Biochemist: What surface does this nanobody cover? Its target is a peptidase S1 domain-containing protein from Aspergillaceae.

Target: MKPVKVLGNLLYFLPLLTQSVDAIVGGSDASANAAPFTAAVISSTVFGDSYICAGSLISSNTVLTTAGCADGSSASSLKVRVGSLEHAAGGRLIQVVKVIQHPNYNRNTRDSDFAILHLASSVADIEPVAISEQATITGAPVSLYGWGLTGKLSTENARVLQRLDSTFISADDCNPVWSDVNPVTGNMNCDAAPEKQQGSCDRDQGGPVISEAGELVGLIGYYNYCEQSSNGRPDVNNDPLSASDWITQNTI

Starting nanobody, numbered sequentially: EVQLVESGGGLVQPGGSLTLSCAASGFLFMMENMAWYRQAPGKKRELVAGITSSGITAYDDSVKGRFTISRDNAKNSVYLQMNSLRAEDTAVYYCARVRFLSDDDEDAVWGQGTLVTVSS

Predicted structure:
């Protein structure tokens, strides 16, 4: 649909600045080995297929994402791409057969923002991510992954999966900074990137937050503004440990 | 409690302009898509313009080039600038929180509406 608008006379004097379309504002291209369990959630609408959010393979047949991402969608309108660094190409595109929203999800506060997707086909060649069984502490390094927008002025998702190294913040430490806008509950945690102009943005939701040990400690949730996790309010994530019984019950 | 409060409606001459405002509360406004709909007497409510959480806009063909939707996340507000108004723009205008930018979004949350009347 839309032509690229940055192409004027500048193209004649410089190599095409294909600024890597850095989703997760200020991220970098992920290597193929970093988060292979990362899944692209795809909506099939009358307008065609489009990437809407990220998720994580947690078993050969189950993807964990946010309730906000899947809210209002039937299983028949959703597919998941696994095994690709690109949300739009490669890997395997698999039909979703069931959407299970966490029963306590609150759209207004984003509390309990979890959904589970059951896949029509088994994924045997990608190791699912393990959910951390221990609470993570403030100051621990984490990595975020997603294909979302590269900034608040961007209209495009990142083509290639992006990684951002960040610092974990517990709900108890995060909530005082957020509570005048929205509570950060025990079902949540936070992170702050080390530099200005970094953090989660639109359509990063559901993306994995990964500990040094390679375990899932969060699902990207919400933020006050893109680009402000380091010098505004931290970005807020959903804490899968808080929902571990529900997740186990619904994993196939 | 989710609330959407519209203002700025009124009587205006053909060719005139109005700015509608909608103040939102009770939800994470910056994470939600917002839209303006209108309903003329005896007609179905129709999408006029929408704006996503990231600022991407869409317009009904009948208002393209005349109306501009915008948002201010710091003020939890969405706006509709209406220029070159015509008699057929006469309707009650509703602010909505929407999941999809469509005429029949069943998950939409609506404001009370503000009347715009375009007549000489």
């Amino acid at each position: 649909m839309k032509p690229v608008k940055v192409l004027g006379n500048l193209l004649y004097f410089l190599p095409l600045l294909t600024q890597s379309v850095d989703a997760i504002v200020g991220g970098s291209d992920a290597s193929a080995n970093a988060a292979p369990f990362t899944a692209a959630v795809i909506s099939s609408t009358v307008f065609g297929d489009s990437y809407i959010c990220a998720g994580s393979l947690i078993s050969s047949n189950t993807v964990l994402t946010t309730a906000g991402c899947a809210d209002g969608s039937s299983a028949s309108s959703l597919k998941v791409r696994v095994g690709s660094l690109e949300h739009a190409a490669g890997g395997r595109l698999i039909q979703v057969v069931k959407v299970i929203q966490h029963p306590n999800y609150n759209r207004n506060t984003r509390d309990s923002d979890f959904a589970i997707l059951h896949l029509a086909s088994s994924v045997a060649d990608i190791e699912p991510v393990a959910i951390s069984e221990q609470a993570t502490i403030t100051g621990a390094p984490v990595s975020l992954y997603g294909w979302g927008l590269t900034g608040k002025l961007s209209t495009e998702n990142a083509r290639v999966l992006q990684r951002l190294d960040s610092t974990f913040i517990s709900a108890d430490d995060c909530n005082p900074v957020w509570s005048d806008v929205n509570p950060v509950t025990g079902n949540m945690n936070c992170d702050a990137a080390p530099e200005k102009q970094q953090g989660s943005c639109d359509r990063d939701q559901g993306g994995p937050v990964i500990s040094e040990a390679g375990e899932l400690v969060g699902l990207i949730g919400y933020y006050n503004y893109c680009e402000q996790s380091s010098n505004g309010r931290p970005d807020v994530n959903n804490d899968p440990l808080s929902a571990s019984d529900w997740i186990t019950q619904n994993t196939i | 409690e989710v609330q959407l409060v519209e203002s700025g409606g009124g009587l205006v001459q053909p060719g005139g302009s109005l700015t509608l405002s909608c103040a939102a509360s009770g939800f994470l406004f910056m994470m939600e898509n917002m839209a303006w709909y209108r309903q003329a007497p005896g007609k179905k409510r129709e999408l006029v313009a929408g704006i996503t959480s990231s600022g991407i806009t869409a317009y009904d063909d009948s208002v393209k080039g005349r109306f501009t939707i915008s948002r201010d996340n710091a003020k939890n507000s969405v706006y509709l600038q209406m220029n070159s108004l015509r008699a057929e723009d006469t309707a009650v205008y509703y602010c909505a929180r929407v999941r999809f930018l469509s005429d029949d979004d069943e998950d939409a949350v609506w404001g009370q509406g503000t009347l715009v009347t375009v007549s000489s």

Structural biologist: Mostly loops. On the target, it spans a polar patch of D71, R107, N108 and R110, an aromatic patch of W178, Y222 and Y223, and the acidic D202. All structures and binding outcomes here are computed predictions, not measurements.

Biochemist: In the binder's CDR3, R99 forms a salt bridge with target D71 and lies near target R107. What is the net effect of R99->L?

Structural biologist: A predicted gain in binding, so this variant becomes the parent, the design we build on. Leucine rests against both residues. Relieving repulsion between the arginines probably outweighs losing the salt bridge.

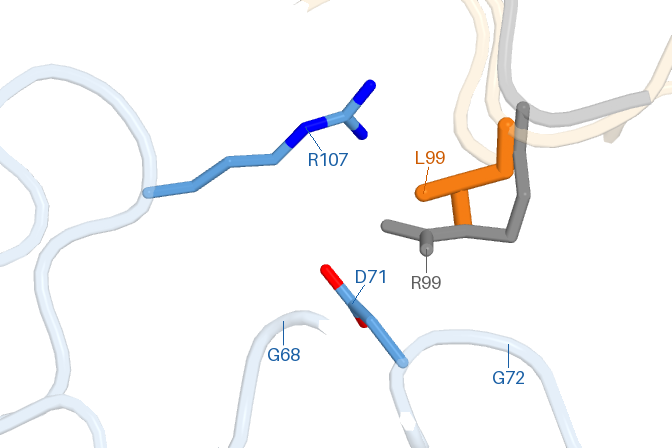
R99->L near target D71 and R107, with the old side chain gray, the new one orange and target residues blue. The close-ups each come from a single predicted structure, whose polar contacts are dashed; the text goes by what most predictions agree on, which may be fewer bonds.

Biochemist: N33 in CDR1 has no steady contact, and S53 in CDR2 grazes target D202. If N33->D + S53->K were the only difference, would binding remain the same?

Structural biologist: No, it is predicted to increase, and both replacements carry forward. K53 lies against target D202, plausibly helped by their opposite charges, while D33 makes no lasting contact. Binder M31 also gains a backbone hydrogen bond to target R110. Neither replacement can take sole credit.

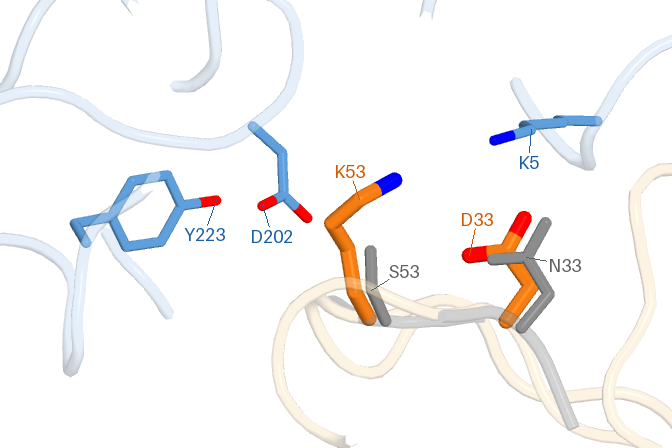
N33->D + S53->K with target D202 and Y223.

Biochemist: M31 in CDR1 touches target R110, Q205, Y222 and Y223. In CDR3, R97 meets target R107 and N108, and V98's backbone bonds to R107. Does M31->V + R97->M + V98->A hold the target more firmly?

Structural biologist: No, far less firmly in the prediction, so the parent stays. No reliable binding arrangement emerges, perhaps because two loops are disturbed at once.

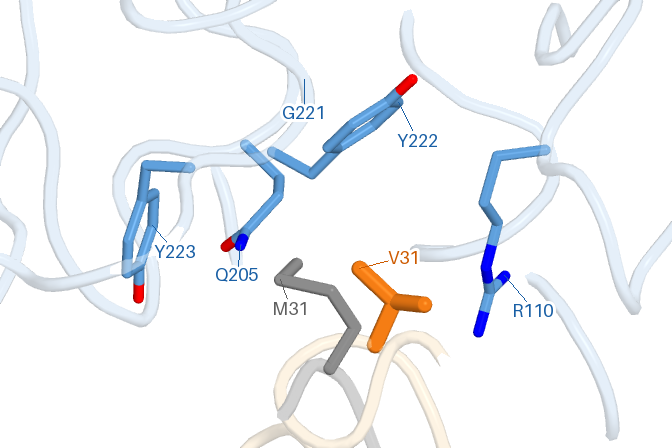
M31->V with target R110, Q205, Y222 and Y223.

Biochemist: M30 in CDR1 touches target W178, and F100 in CDR3 touches target G72. What is the net effect of M30->I + F100->K?

Structural biologist: Essentially none is predicted, and the parent is kept. I30 adds target N224, but K100 has no steady partner and binder L28 loses target R110. These changes may offset each other.

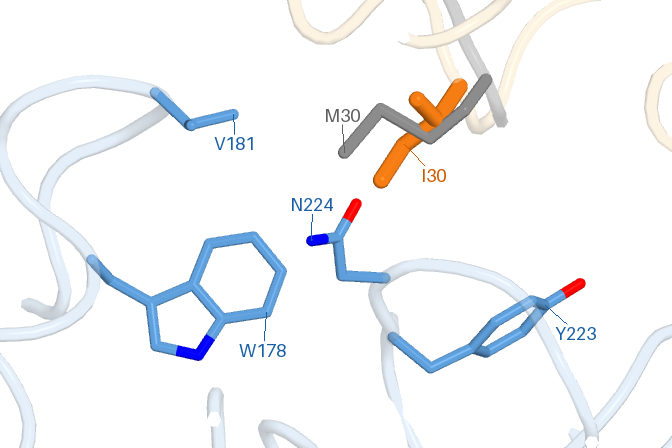
M30->I with target W178 and N224.

Biochemist: L28 in CDR1 sits against target R110, N182 and Y222, and bonds backbone to backbone with target N108. L101 in CDR3 has no stable contact. With L28->H + L101->F, would binding remain the same?

Structural biologist: No, predicted binding falls sharply, and the nanobody cannot be placed with confidence. Polar histidine may suit leucine's niche poorly, though F101 could contribute.

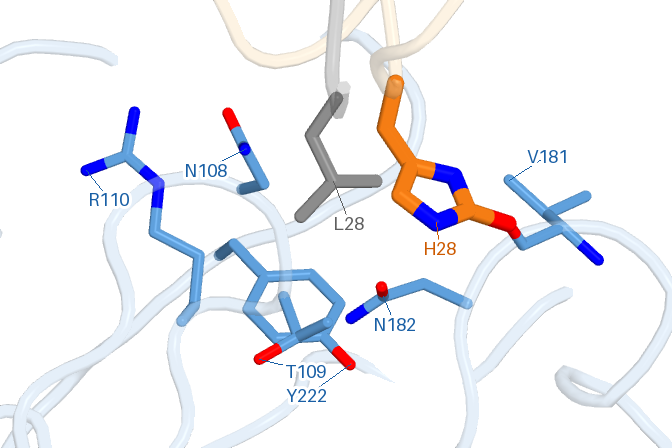
L28->H with target N108, R110, N182 and Y222.

Biochemist: I'm curious about F100->K alone, replacing the ring against target G72. Is the target bound more firmly?

Structural biologist: No, about as firmly by prediction, so F100 stays. Lysine finds no steady partner and the binder shifts, which suggests the ring's contact is dispensable here.

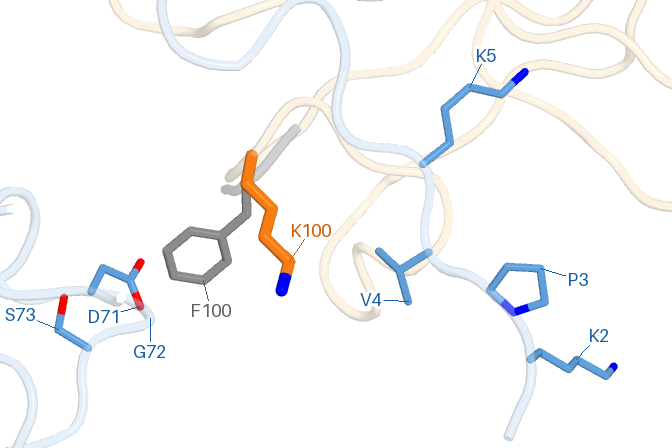
F100->K with target D71, G72 and S73.

Biochemist: E32 in CDR1 forms salt bridges with target R107 and R110. L99 touches target D71 and R107, while D104 in CDR3 has no regular partner. What does E32->W + L99->M + D104->V do overall?

Structural biologist: It gives a net loss in predicted binding. W32 leans on target R107, M99 keeps only target D71, and V104 stays unengaged. Binder R97, V98 and F100 lose contacts too. Removing the acid between two arginines is a likely cause, though it is not isolated.

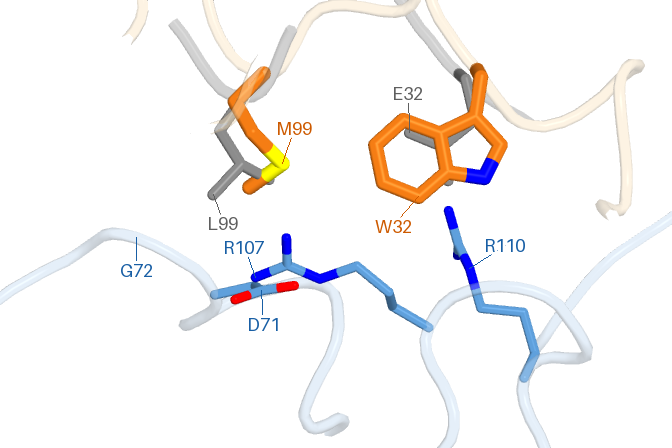
E32->W + L99->M with target D71, R107 and R110.

Biochemist: Binder M31 reaches target R110, Q205, Y222 and Y223, and K53 meets target D202. Would M31->I + K53->V leave binding unchanged?

Structural biologist: No, a large decrease is predicted. I31 keeps only target R110 and Y222, and V53 still touches target D202 but has no charge. Both positions may need a longer, more flexible side chain.

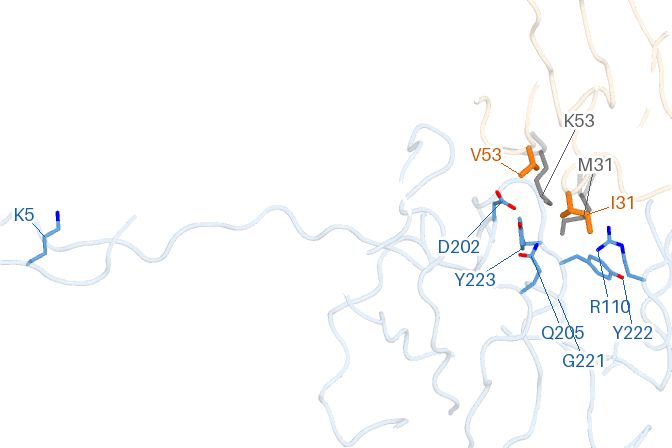
M31->I + K53->V with target R110, D202, Q205, Y222 and Y223.

Biochemist: In CDR3, L99 touches target D71 and R107, F100 touches target G72, and S102 has no steady contact. Does L99->I + F100->L + S102->T tighten the hold?

Structural biologist: No, the modelled hold is weaker. I99 keeps both partners, L100 only brushes target G72, and T102 adds none. Since losing that glycine contact was tolerated with lysine, the contacts do not readily explain this.

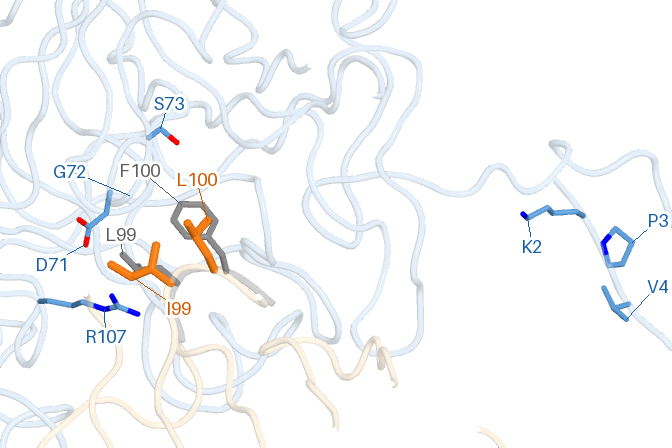
L99->I + F100->L with target D71, G72 and R107.

Biochemist: What is the net effect of L28->Y, at the leucine beside target N108, R110, N182 and Y222?

Structural biologist: A computed loss in binding. Tyrosine gives up target R110 but reaches W178 and V181, and hydrogen bonds to N224 and the Y223 backbone. Binder M30 also picks up target Y225. More contacts need not mean a better fit, and the ring may be too bulky here.

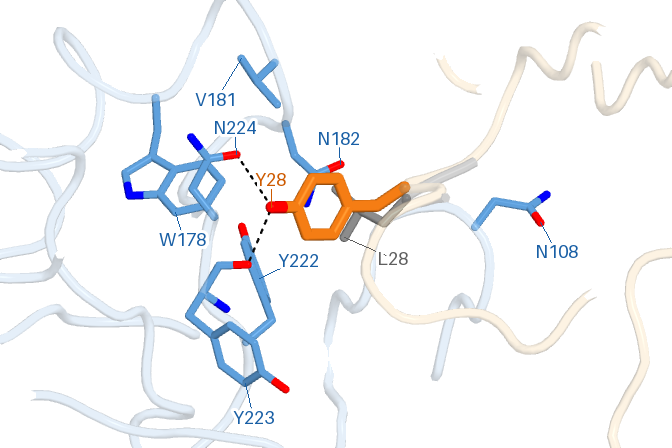
L28->Y with target W178, V181, Y223 and N224.

Biochemist: Binder V98 hydrogen bonds through its backbone to target R107. If V98->P were the only difference, would binding remain the same?

Structural biologist: Yes, it is expected to stay about the same, and the parent is retained. The bond survives, presumably because it uses the carbonyl oxygen, which proline keeps. Binder M30 also gains contact with target V181.

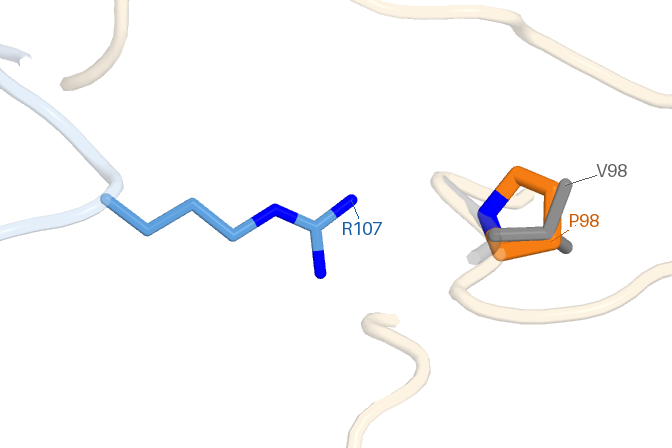
V98->P with target R107.

Biochemist: Binder R97 hydrogen bonds to target N108 and lies against the like-charged target R107. Does R97->T bind more firmly?

Structural biologist: No, far less firmly by prediction, with no dependable placement on the target. Arginine's reach and hydrogen bond apparently outweigh any repulsion, or it may support the shape of CDR3.

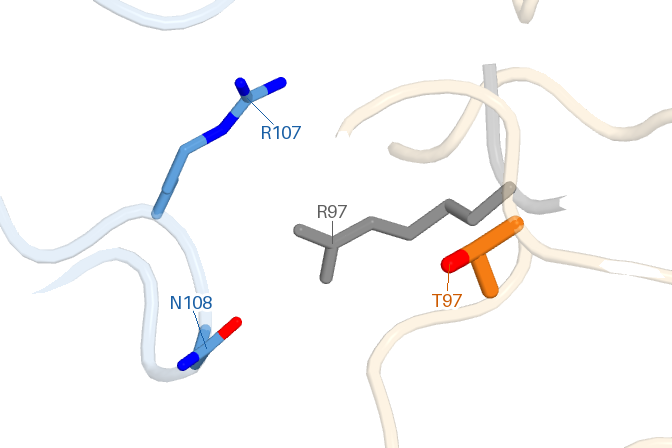
R97->T with target R107 and N108.

Biochemist: G26 in CDR1 skims target N108, and F100 rests on target G72. What is the net effect of G26->S + F100->Q?

Structural biologist: A large predicted loss, leaving no convincing bound arrangement. Position 100 tolerates lysine, so suspicion falls on losing glycine's backbone freedom, but glutamine is not cleared.

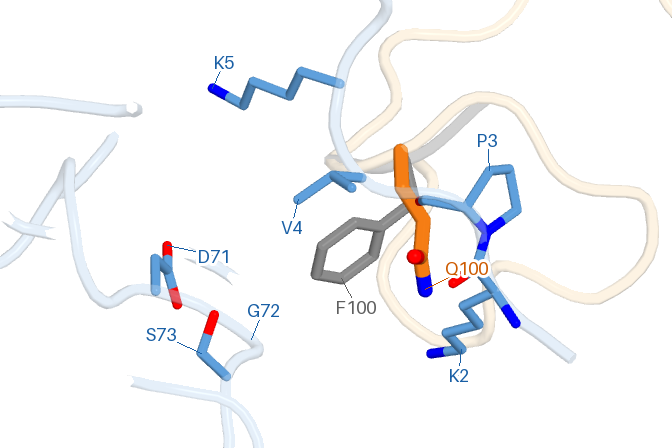
F100->Q laid onto the parent's pose, with target D71, G72 and S73.

Biochemist: Binder L28 contacts target N108, R110, N182 and Y222, while D33 has no steady partner. With L28->I + D33->N, would binding stay level?

Structural biologist: No, computed binding drops steeply. I28 keeps the same partners and N33 has none, yet the binder shifts. The contacts leave this unexplained, although altered branching or the lost negative charge might matter.

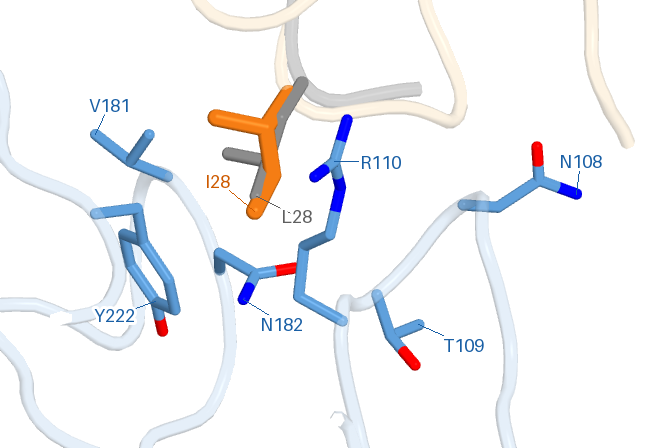
L28->I with target N108, R110, N182 and Y222.

Biochemist: M30 touches target W178, A58 in CDR2 has no stable contact, and V98 bonds to target R107. I'm curious whether M30->I + A58->I + V98->P binds more firmly.

Structural biologist: Yes, more firmly in the prediction, and it becomes the parent. I30 touches target W178 and N224, P98 keeps the backbone bond, I58 has no steady partner, and binder L28 loses target R110. I30 and P98 each appear in an earlier neutral variant, so the gain may come indirectly from I58 or from the combination.

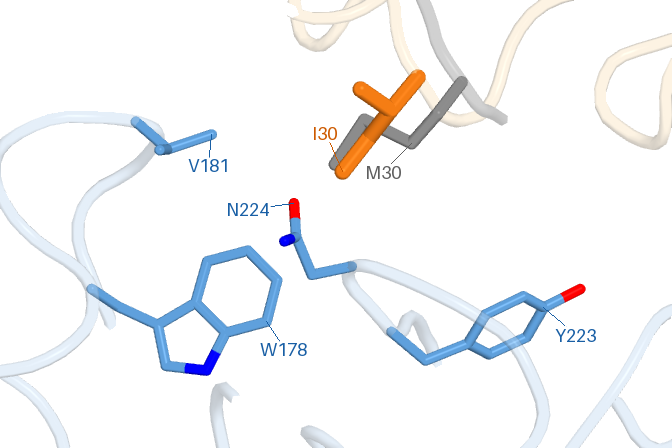
M30->I with target W178, V181 and N224.

Biochemist: Now I30 meets target W178 and N224, L99 meets target D71, and F100 meets target G72. What is the net effect of I30->F + L99->K + F100->L?

Structural biologist: A large loss in predicted binding. F30 adds target V181 and Y223, K99 forms a salt bridge with target D71, and binder L28 regains target R110, while L100 loses its contact. Positive charge near target R107 may again be unfavorable, or F30 may crowd the aromatic patch.

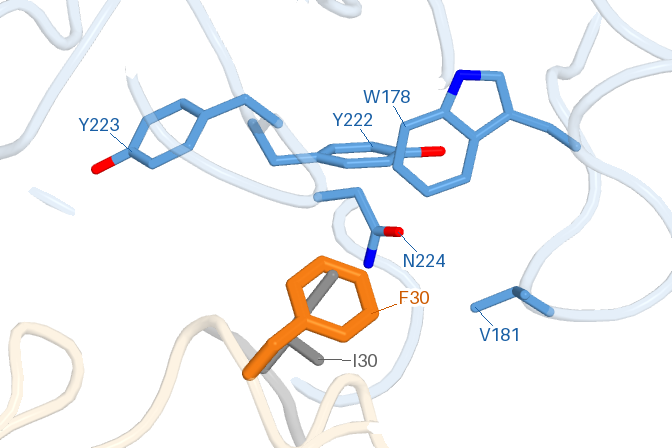
I30->F with target W178, V181, Y223 and N224.

Biochemist: Which design comes out best overall?

Structural biologist: The one carrying M30->I + N33->D + S53->K + A58->I + V98->P + R99->L. Its predicted binding is far better than the starting nanobody's, with moderate confidence in the modelled interface.

Final nanobody: EVQLVESGGGLVQPGGSLTLSCAASGFLFIMEDMAWYRQAPGKKRELVAGITKSGITIYDDSVKGRFTISRDNAKNSVYLQMNSLRAEDTAVYYCARPLFLSDDDEDAVWGQGTLVTVSS

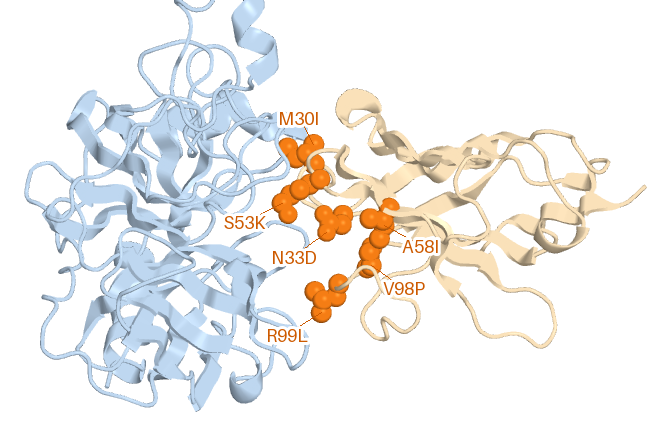
The final complex, with the target pale blue, the binder pale orange and side chains that differ from the start as orange spheres.

Biochemist: So what does this target want from a binder?

Structural biologist: The predictions favor medium-sized hydrophobic side chains in CDR1 against the target's aromatic patch: leucine at 28, isoleucine or methionine at 30, and methionine at 31. They also favor glutamate at 32 between target R107 and R110, and lysine at 53 beside target D202, accompanied by aspartate at 33. In CDR3, they favor arginine at 97 bonding to target N108, a backbone bond from 98 to target R107, and neutral leucine at 99.

They argue against tyrosine at 28, threonine at 97 and positive charge at 99, and less directly against replacing binder G26, M31 or E32. Nearby like charges need individual judgment: of the two binder arginines beside target R107, the predictions favor replacing R99 and keeping R97.